Nanobody design against a PIN domain-containing protein from Planctomycetota

Target sequence: MTENKILTYVDANILIAAARGRDDIHQRAMKILDDPNREFTASEFLRLEVLPKPLFNKLNDEAEFYEAFFETIEKWASNFQDIVKDAYKYAVRHGLSALDALHVASALTVGADEFVTGEKPTKPINSVSALKIHSIHSE

Starting nanobody, numbered sequentially along the chain: QVQLQESGGGLVQAGGSLRLSCAASGNTFDTNAVGWYRQAPGKEREFVAAIFGGRFIKYADSVKGRFTISRDNAKNTVYLQMNSLKPEDTAVYYCASDFREYWGQGTQVTVSS

Predicted complex (target, then binder):
Amino acid sequence: MTENKILTYVDANILIAAARGRDDIHQRAMKILDDPNREFTASEFLRLEVLPKPLFNKLNDEAEFYEAFFETIEKWASNFQDIVKDAYKYAVRHGLSALDALHVASALTVGADEFVTGEKPTKPINSVSALKIHSIHSE
Amino acid sequence: QVQLQESGGGLVQAGGSLRLSCAASGNTFDTNAVGWYRQAPGKEREFVAAIFGGRFIKYADSVKGRFTISRDNAKNTVYLQMNSLKPEDTAVYYCASDFREYWGQGTQVTVSS
């Protein structure tokens, strides 16, 4: 008898969609985040991407959500020098932005089973075959 | 429009417990995040706890370990279990949506020494 959760790294746009709006993408993001079969992992790059601006602008509800999400994380991507080196390779190979490359490299480093994004399936991040990418953009 | 109704307040001795309820009715399209706030006489309203979705929770430092927030989606209700109450917890307790657009009327909690 085995309970195995899917180790899931989410893109920043998933967290942002969950923190803002009331539309279909918000609902799809919350469906991922509330899934009891998923355990979430993260990196400090993700925290740096989403948290400073709401804190600076005193958007307390948004910041409180991100903090609540990060408090659930037991498995944090580390080995930052290796992550940055790998991110560079993925950015070159797939045409990724710096932050997208860092997220992909972090997810691979922490051994995530799945990477969830709100980007269209045609966007460069979806071409990373080393990682199981799940786009919620058009679900 | 969303309507929120708090219940469960009352008078309790220090060290005691209360469970507050926040029931949502009406248009409930944005009840995925619910927060509890409190206001003591002469003070500004302060954050107590919030729940986002079913499992993402934030507490104010002053209540961590004593208060537990939870929700029952079938009843559209969020709960605040308050244990080890102190006189400093005396306040009117309000629930609000995740955007603070909708507020309940408040329920009084009074903790006597």

All structures here are computed, and every effect on binding is estimated from those models rather than measured.

The first mutant, D30G+T31I+G54N+D98T, has stronger predicted binding than the starting nanobody. In CDR2, G54 holds the target's D34 through a backbone hydrogen bond, and N54 keeps that bond while adding side-chain bonding and packing with the same aspartate. G30 in CDR1 grazes the target's H26 and Q27, while I31 and T98 make no lasting contact. N54 is a plausible contributor, but the swaps are not tested separately, and all four are carried forward.

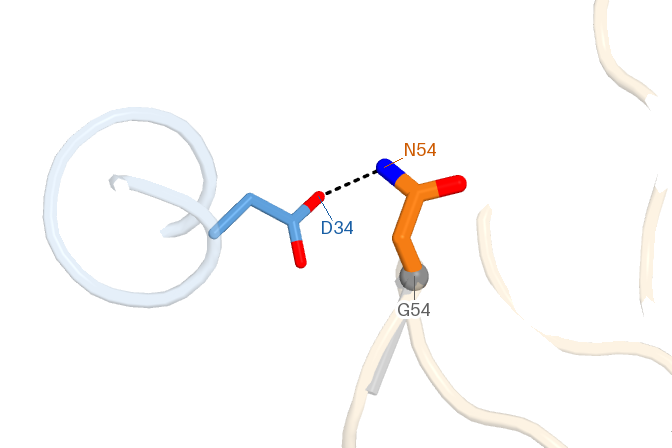
G54N beside the target's D34, with the old side chain in gray, the new one in orange and target residues in blue. Here and below, any dashes link polar atoms that lie close in one sampled model; some don't hold up in repeat predictions, and the text doesn't count them.

N32S in CDR1 leaves predicted affinity essentially unchanged. Serine hydrogen bonds to the target's H26 just as asparagine does, so either small polar side chain seems adequate at this stage. The best design so far keeps N32.

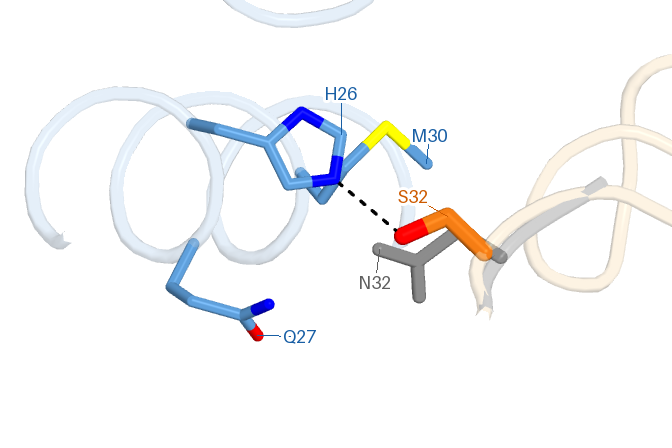
N32S with the target's H26, Q27 and M30.

With G53L in CDR2, the modelled interface deteriorates sharply. Glycine only brushes the target's M30 and D34, whereas leucine packs against both and against L33. The added contact does not explain the loss. Possibly the loop needs glycine's backbone freedom, or its small size, to sit properly against this helix.

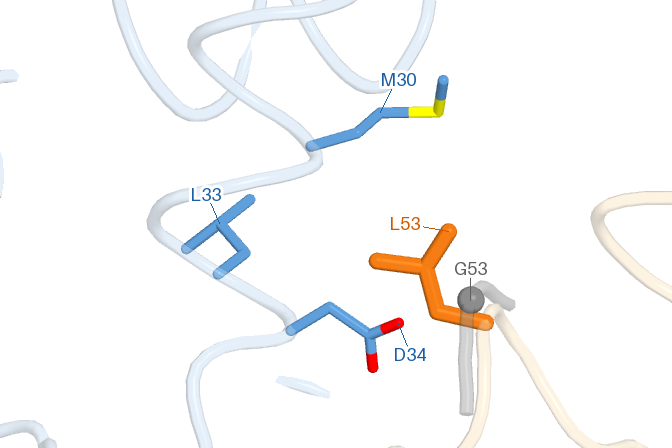
G53L with the target's M30, L33 and D34.

N32R+G53S+I57F+F99Y brings a large predicted loss, and the complex can no longer be modelled reliably. The swaps replace the asparagine bonded to the target's H26, the glycine at 53, an isoleucine skimming the target's A68 and E71, and a CDR3 phenylalanine resting on its A19 and D61. Losing G53 is a suspect, given the leucine result, but any of them could contribute.

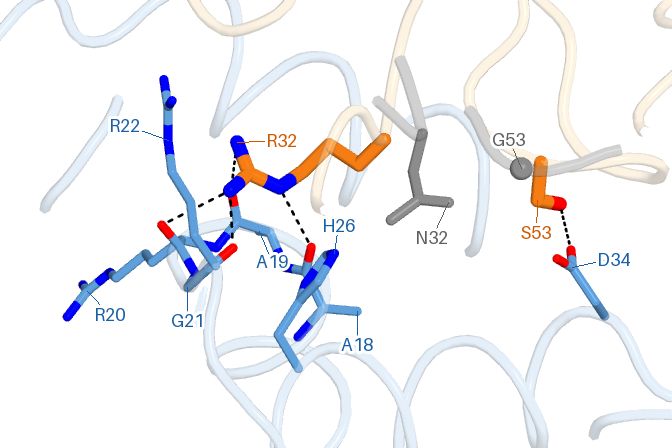
N32R and G53S with target residues including R22, H26 and D34.

Predicted binding is also much weaker for F52Y+G53T+F56L+I57T, which finds no dependable placement on the target. In the best design so far, F52 lies against the target's E64, F65 and A68, and F56 covers its L33, F40, A68, F69 and T72. Aromatic rings suit this largely hydrophobic patch. Altering both may undermine the packing, though the simultaneous changes at 53 and 57 leave the cause open.

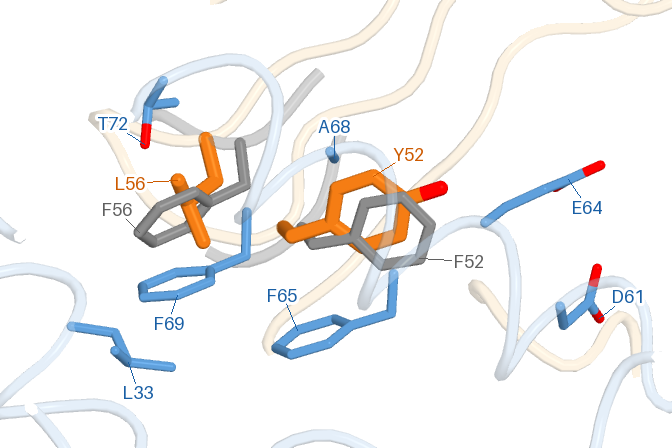
F56L and F52Y with target residues including L33, F65, A68 and F69.

N32V is predicted to be harmful. Valine packs on the target's H26 and M30, and the binder's F29 gains contact with the target's Q27, but the hydrogen bond to H26 is gone. Since serine keeps that bond at no cost on the same background, a polar partner for the histidine seems worth more than extra nonpolar contact.

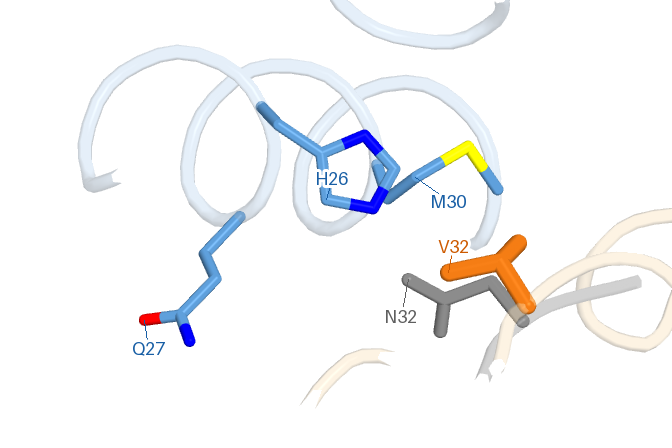
N32V with the target's H26, Q27 and M30.

F52P on its own causes a steep decrease in predicted affinity and leaves the binding mode uncertain. Proline removes the aromatic ring lying on the target's E64, F65 and A68, and it also restricts the CDR2 backbone. Either effect could account for the result.

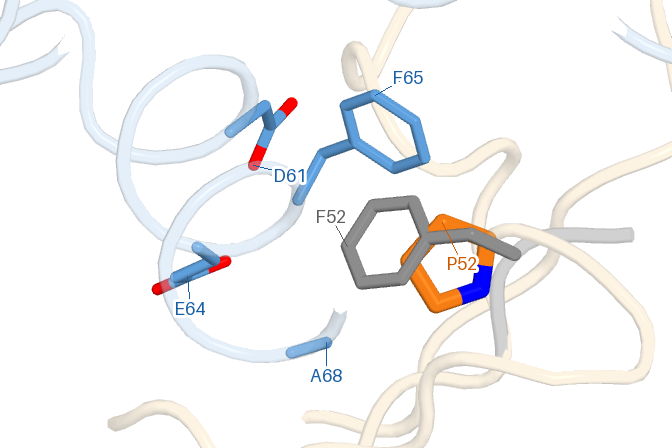
F52P laid onto the earlier design's pose, with the target's D61, E64, F65 and A68.

With A33D in CDR1, the modelled interface improves. Neither alanine nor aspartate holds a steady contact with the target, and the gains appear earlier in the loop. The backbones of the binder's N27 and F29 now hydrogen bond to the target's R22, and that of G30 to the target's Q27. The aspartate may favor a loop shape that presents these groups well. This mutant becomes the best design so far.

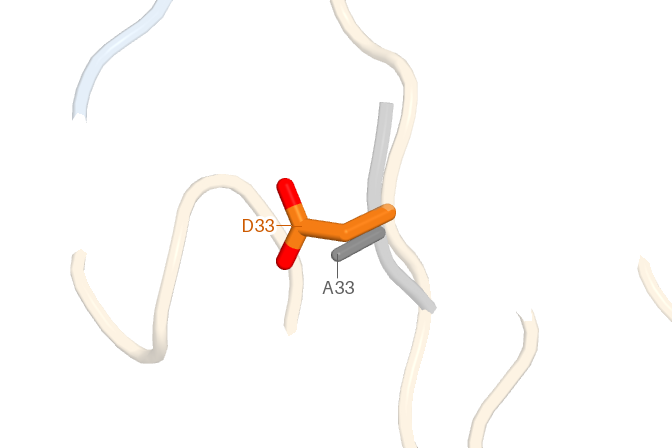
A33D, with no target residue near enough to be drawn.

I31T+R55K weakens predicted binding. I31, which by now packs on the target's R22, gives way to a threonine that bonds to H26 and touches M30, and the new CDR1 backbone bonds to R22 and Q27 disappear. In CDR2, lysine preserves arginine's hydrogen bonds to the backbone of the target's D35 and R38 but loses its packing on F40. Both losses could matter, and the two swaps cannot be told apart.

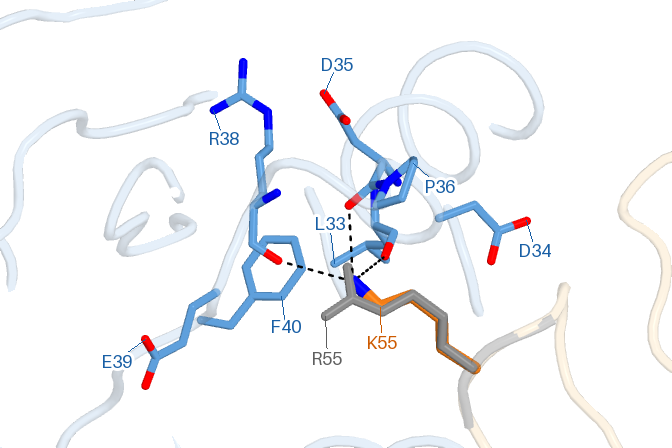
R55K with target residues including D34, D35, R38 and F40.

N32S, now tried on the design carrying D33, is a predicted loss. In this setting asparagine bonds to the target's Q27 as well as H26 and packs on M30, while serine reaches only H26. The CDR1 backbone bonds to R22 and Q27 go too, and a salt bridge from the binder's E101 to R22 does not compensate. A swap that was harmless earlier seems to become costly once the loop is more fully engaged.

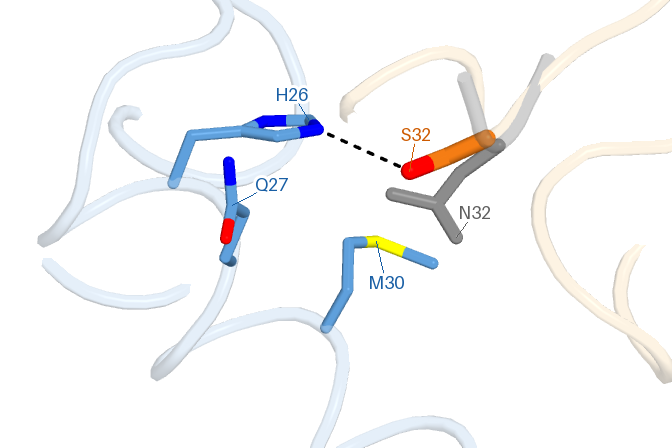
N32S on the D33 background, with the target's H26, Q27 and M30.

For G30D+F52R, predicted affinity decreases greatly and no trustworthy complex emerges. Restoring aspartate at 30 replaces the glycine whose backbone bonds to the target's Q27. Arginine at 52 might seem a match for the target's E64, but it also puts a charge where phenylalanine packs on F65 and A68. The result fits a need for F52 without isolating it.

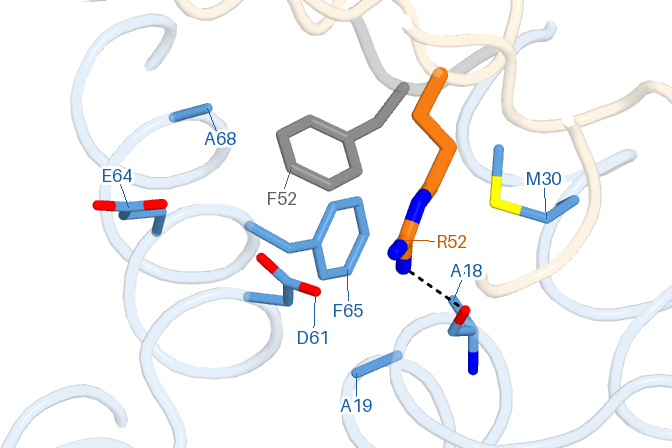
F52R with target residues including D61, E64, F65 and A68.

T28K+R55N+I57M+R100L is predicted to be very harmful, and the model cannot place it with confidence. The binder's T28 and I57 touch the target only lightly, and R100 packs on the target's D61. R55 has the most to lose, since asparagine is probably too short to reach the backbone of the target's D35 and R38 while covering F40. The other swaps may share the blame.

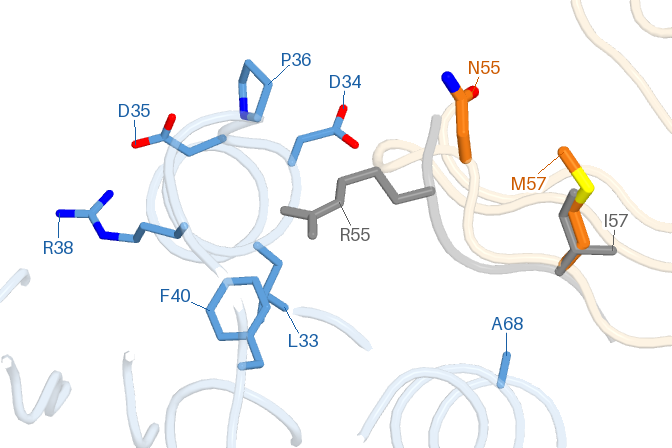
R55N and I57M laid onto the earlier design's pose, with target residues including D35, R38, F40 and A68.

The modelled interface is far poorer with F52Y+R55D+T98S+F99N, again without a reliable binding mode. Aspartate at 55 would bring a negative charge toward the target's D34 and D35, and tyrosine adds a hydroxyl to the ring at 52. In CDR3, smaller side chains replace T98, which rests on the target's G21 and R22, and F99, which covers its A19, R20 and D61. No single cause can be picked out.

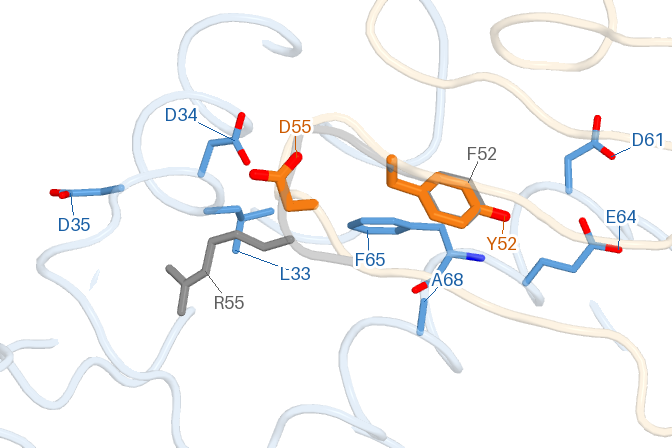
F52Y and R55D laid onto the earlier design's pose, with target residues including D34, D35, E64 and F65.

F29S in CDR1 lowers predicted affinity. F29 bonds to the target's R22 through its backbone, yet S29 holds no stable contact. The binder's N27 also loses its bond to R22, and G30 and N32 lose theirs to the target's Q27. On this background, the phenylalanine may help keep the loop in position.

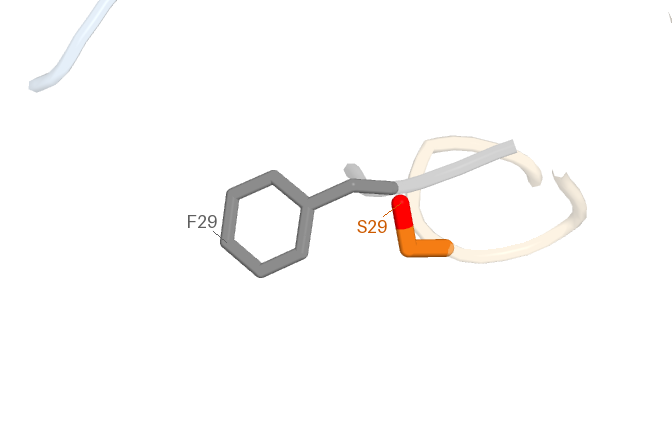
F29S, with no target residue near enough to be drawn.

F29S+R100I gives a predicted gain over the best design so far, and both swaps are carried forward. Where R100 packs on the target's D61, I100 lies on its G21 and R22. T98 moves from those two residues to hydrogen bond with D61, and F99 forms a backbone-to-backbone bond with G21. S29 now makes the backbone bond to R22, although N32 loses its bond to the target's Q27.

Because F29S alone is a predicted loss, the improvement can be traced to R100I, at least alongside S29. A nonpolar side chain may let CDR3 settle against the target's R20 to R22 loop, where arginine would meet like charges. The earlier mutant containing R100L is no fair test of this idea, since it also replaces R55.

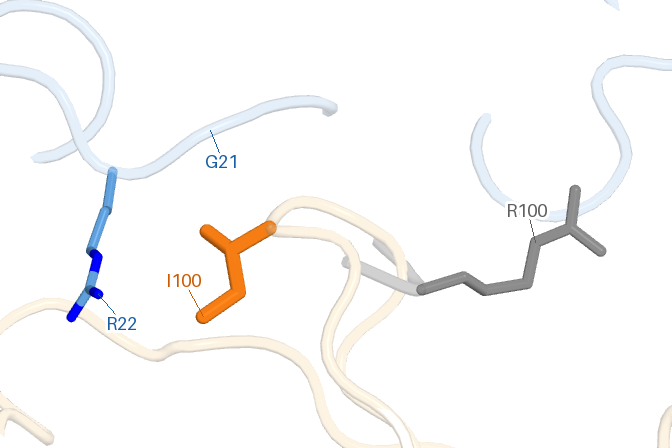
R100I with the target's G21 and R22, the old binder laid onto the new pose.

N32D+F56W makes predicted binding much weaker. Tryptophan keeps the packing partners of F56 and adds a hydrogen bond to the backbone of the target's L33, while the binder's Y37 gains a bond to the target's D61. D32 still bonds to H26 but no longer packs on M30, and the CDR1 backbone bonds to R22 and Q27 vanish. Either the new charge or the larger ring could be displacing CDR1.

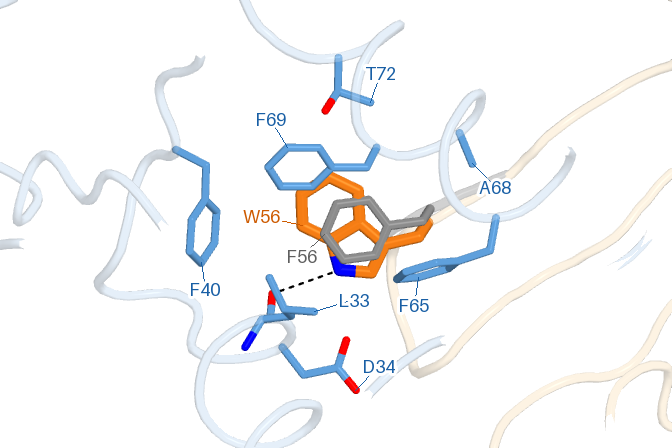
F56W with target residues including L33, F40, A68, F69 and T72.

S29E+N54S+R55K+K58N produces a large predicted loss and no convincing complex. Besides altering a CDR1 residue bonded to the target's R22, it changes much of the polar side of CDR2. N54 holds the target's D34, R55 bonds to the backbone of its L33, D35 and R38, and K58 forms salt bridges with its E67 and E71. Neutral asparagine cannot replace those salt bridges, though their share of the loss is unknown.

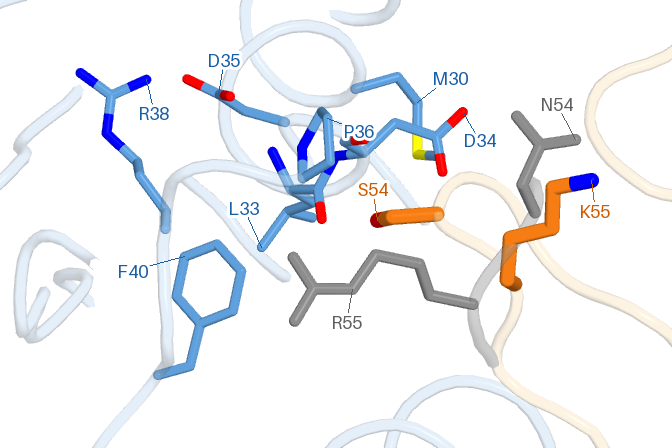
R55K and N54S laid onto the earlier design's pose, with target residues including D34, D35, R38 and F40.

With G53N, predicted affinity falls steeply and the binder's placement becomes uncertain. Glycine makes only glancing contact with the target's M30 and D34, yet a polar replacement does no better than leucine. This supports the idea that the position needs glycine's size or flexibility.

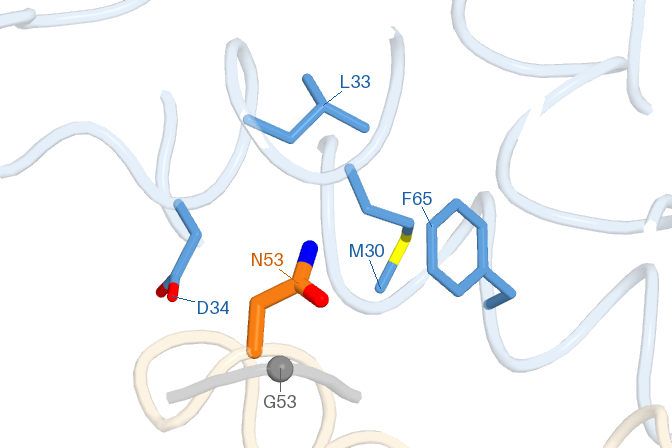
G53N with the target's M30, L33, D34 and F65.

The best design overall carries F29S+D30G+T31I+A33D+G54N+D98T+R100I. Its interface is modelled with confidence, and its predicted binding is much stronger than that of the starting nanobody.

Final sequence: QVQLQESGGGLVQAGGSLRLSCAASGNTSGINDVGWYRQAPGKEREFVAAIFGNRFIKYADSVKGRFTISRDNAKNTVYLQMNSLKPEDTAVYYCASTFIEYWGQGTQVTVSS

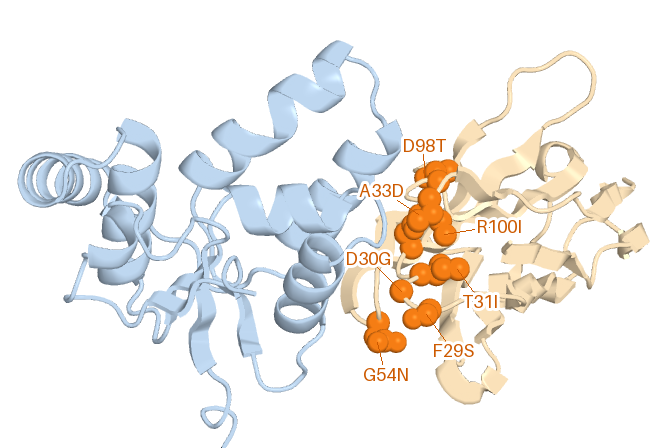
The final complex, with the target in pale blue, the binder in pale orange and side chains that differ from the start as orange spheres.

The predictions favor a binder whose CDR2 sets phenylalanines at 52 and 56 on the target's patch of L33, F40, F65, A68, F69 and T72, with glycine at 53 and the framework F47 against the target's E64. Around this core they favor N54 for the target's D34, a long arginine at 55 for the backbone near D35 and R38, and a positive K58 for E67 and E71. Support is most direct for F52 and G53, since the others change only in combination or not at all.

In CDR1, the models favor N32 bonded to the target's H26, and a loop whose backbone reaches R22 and Q27, helped indirectly by the binder's D33. In CDR3, they favor a small polar T98 at the target's D61, with an aromatic F99 and a nonpolar I100 along the stretch from A19 to R22.

The predictions argue against any side chain at 53, proline at 52, valine or serine at 32 once the loop is in place, and S29 without I100. Every mutant that alters F52, R55 or F56, or loses the CDR1 backbone bonds, has weaker predicted binding, even when it adds contacts elsewhere.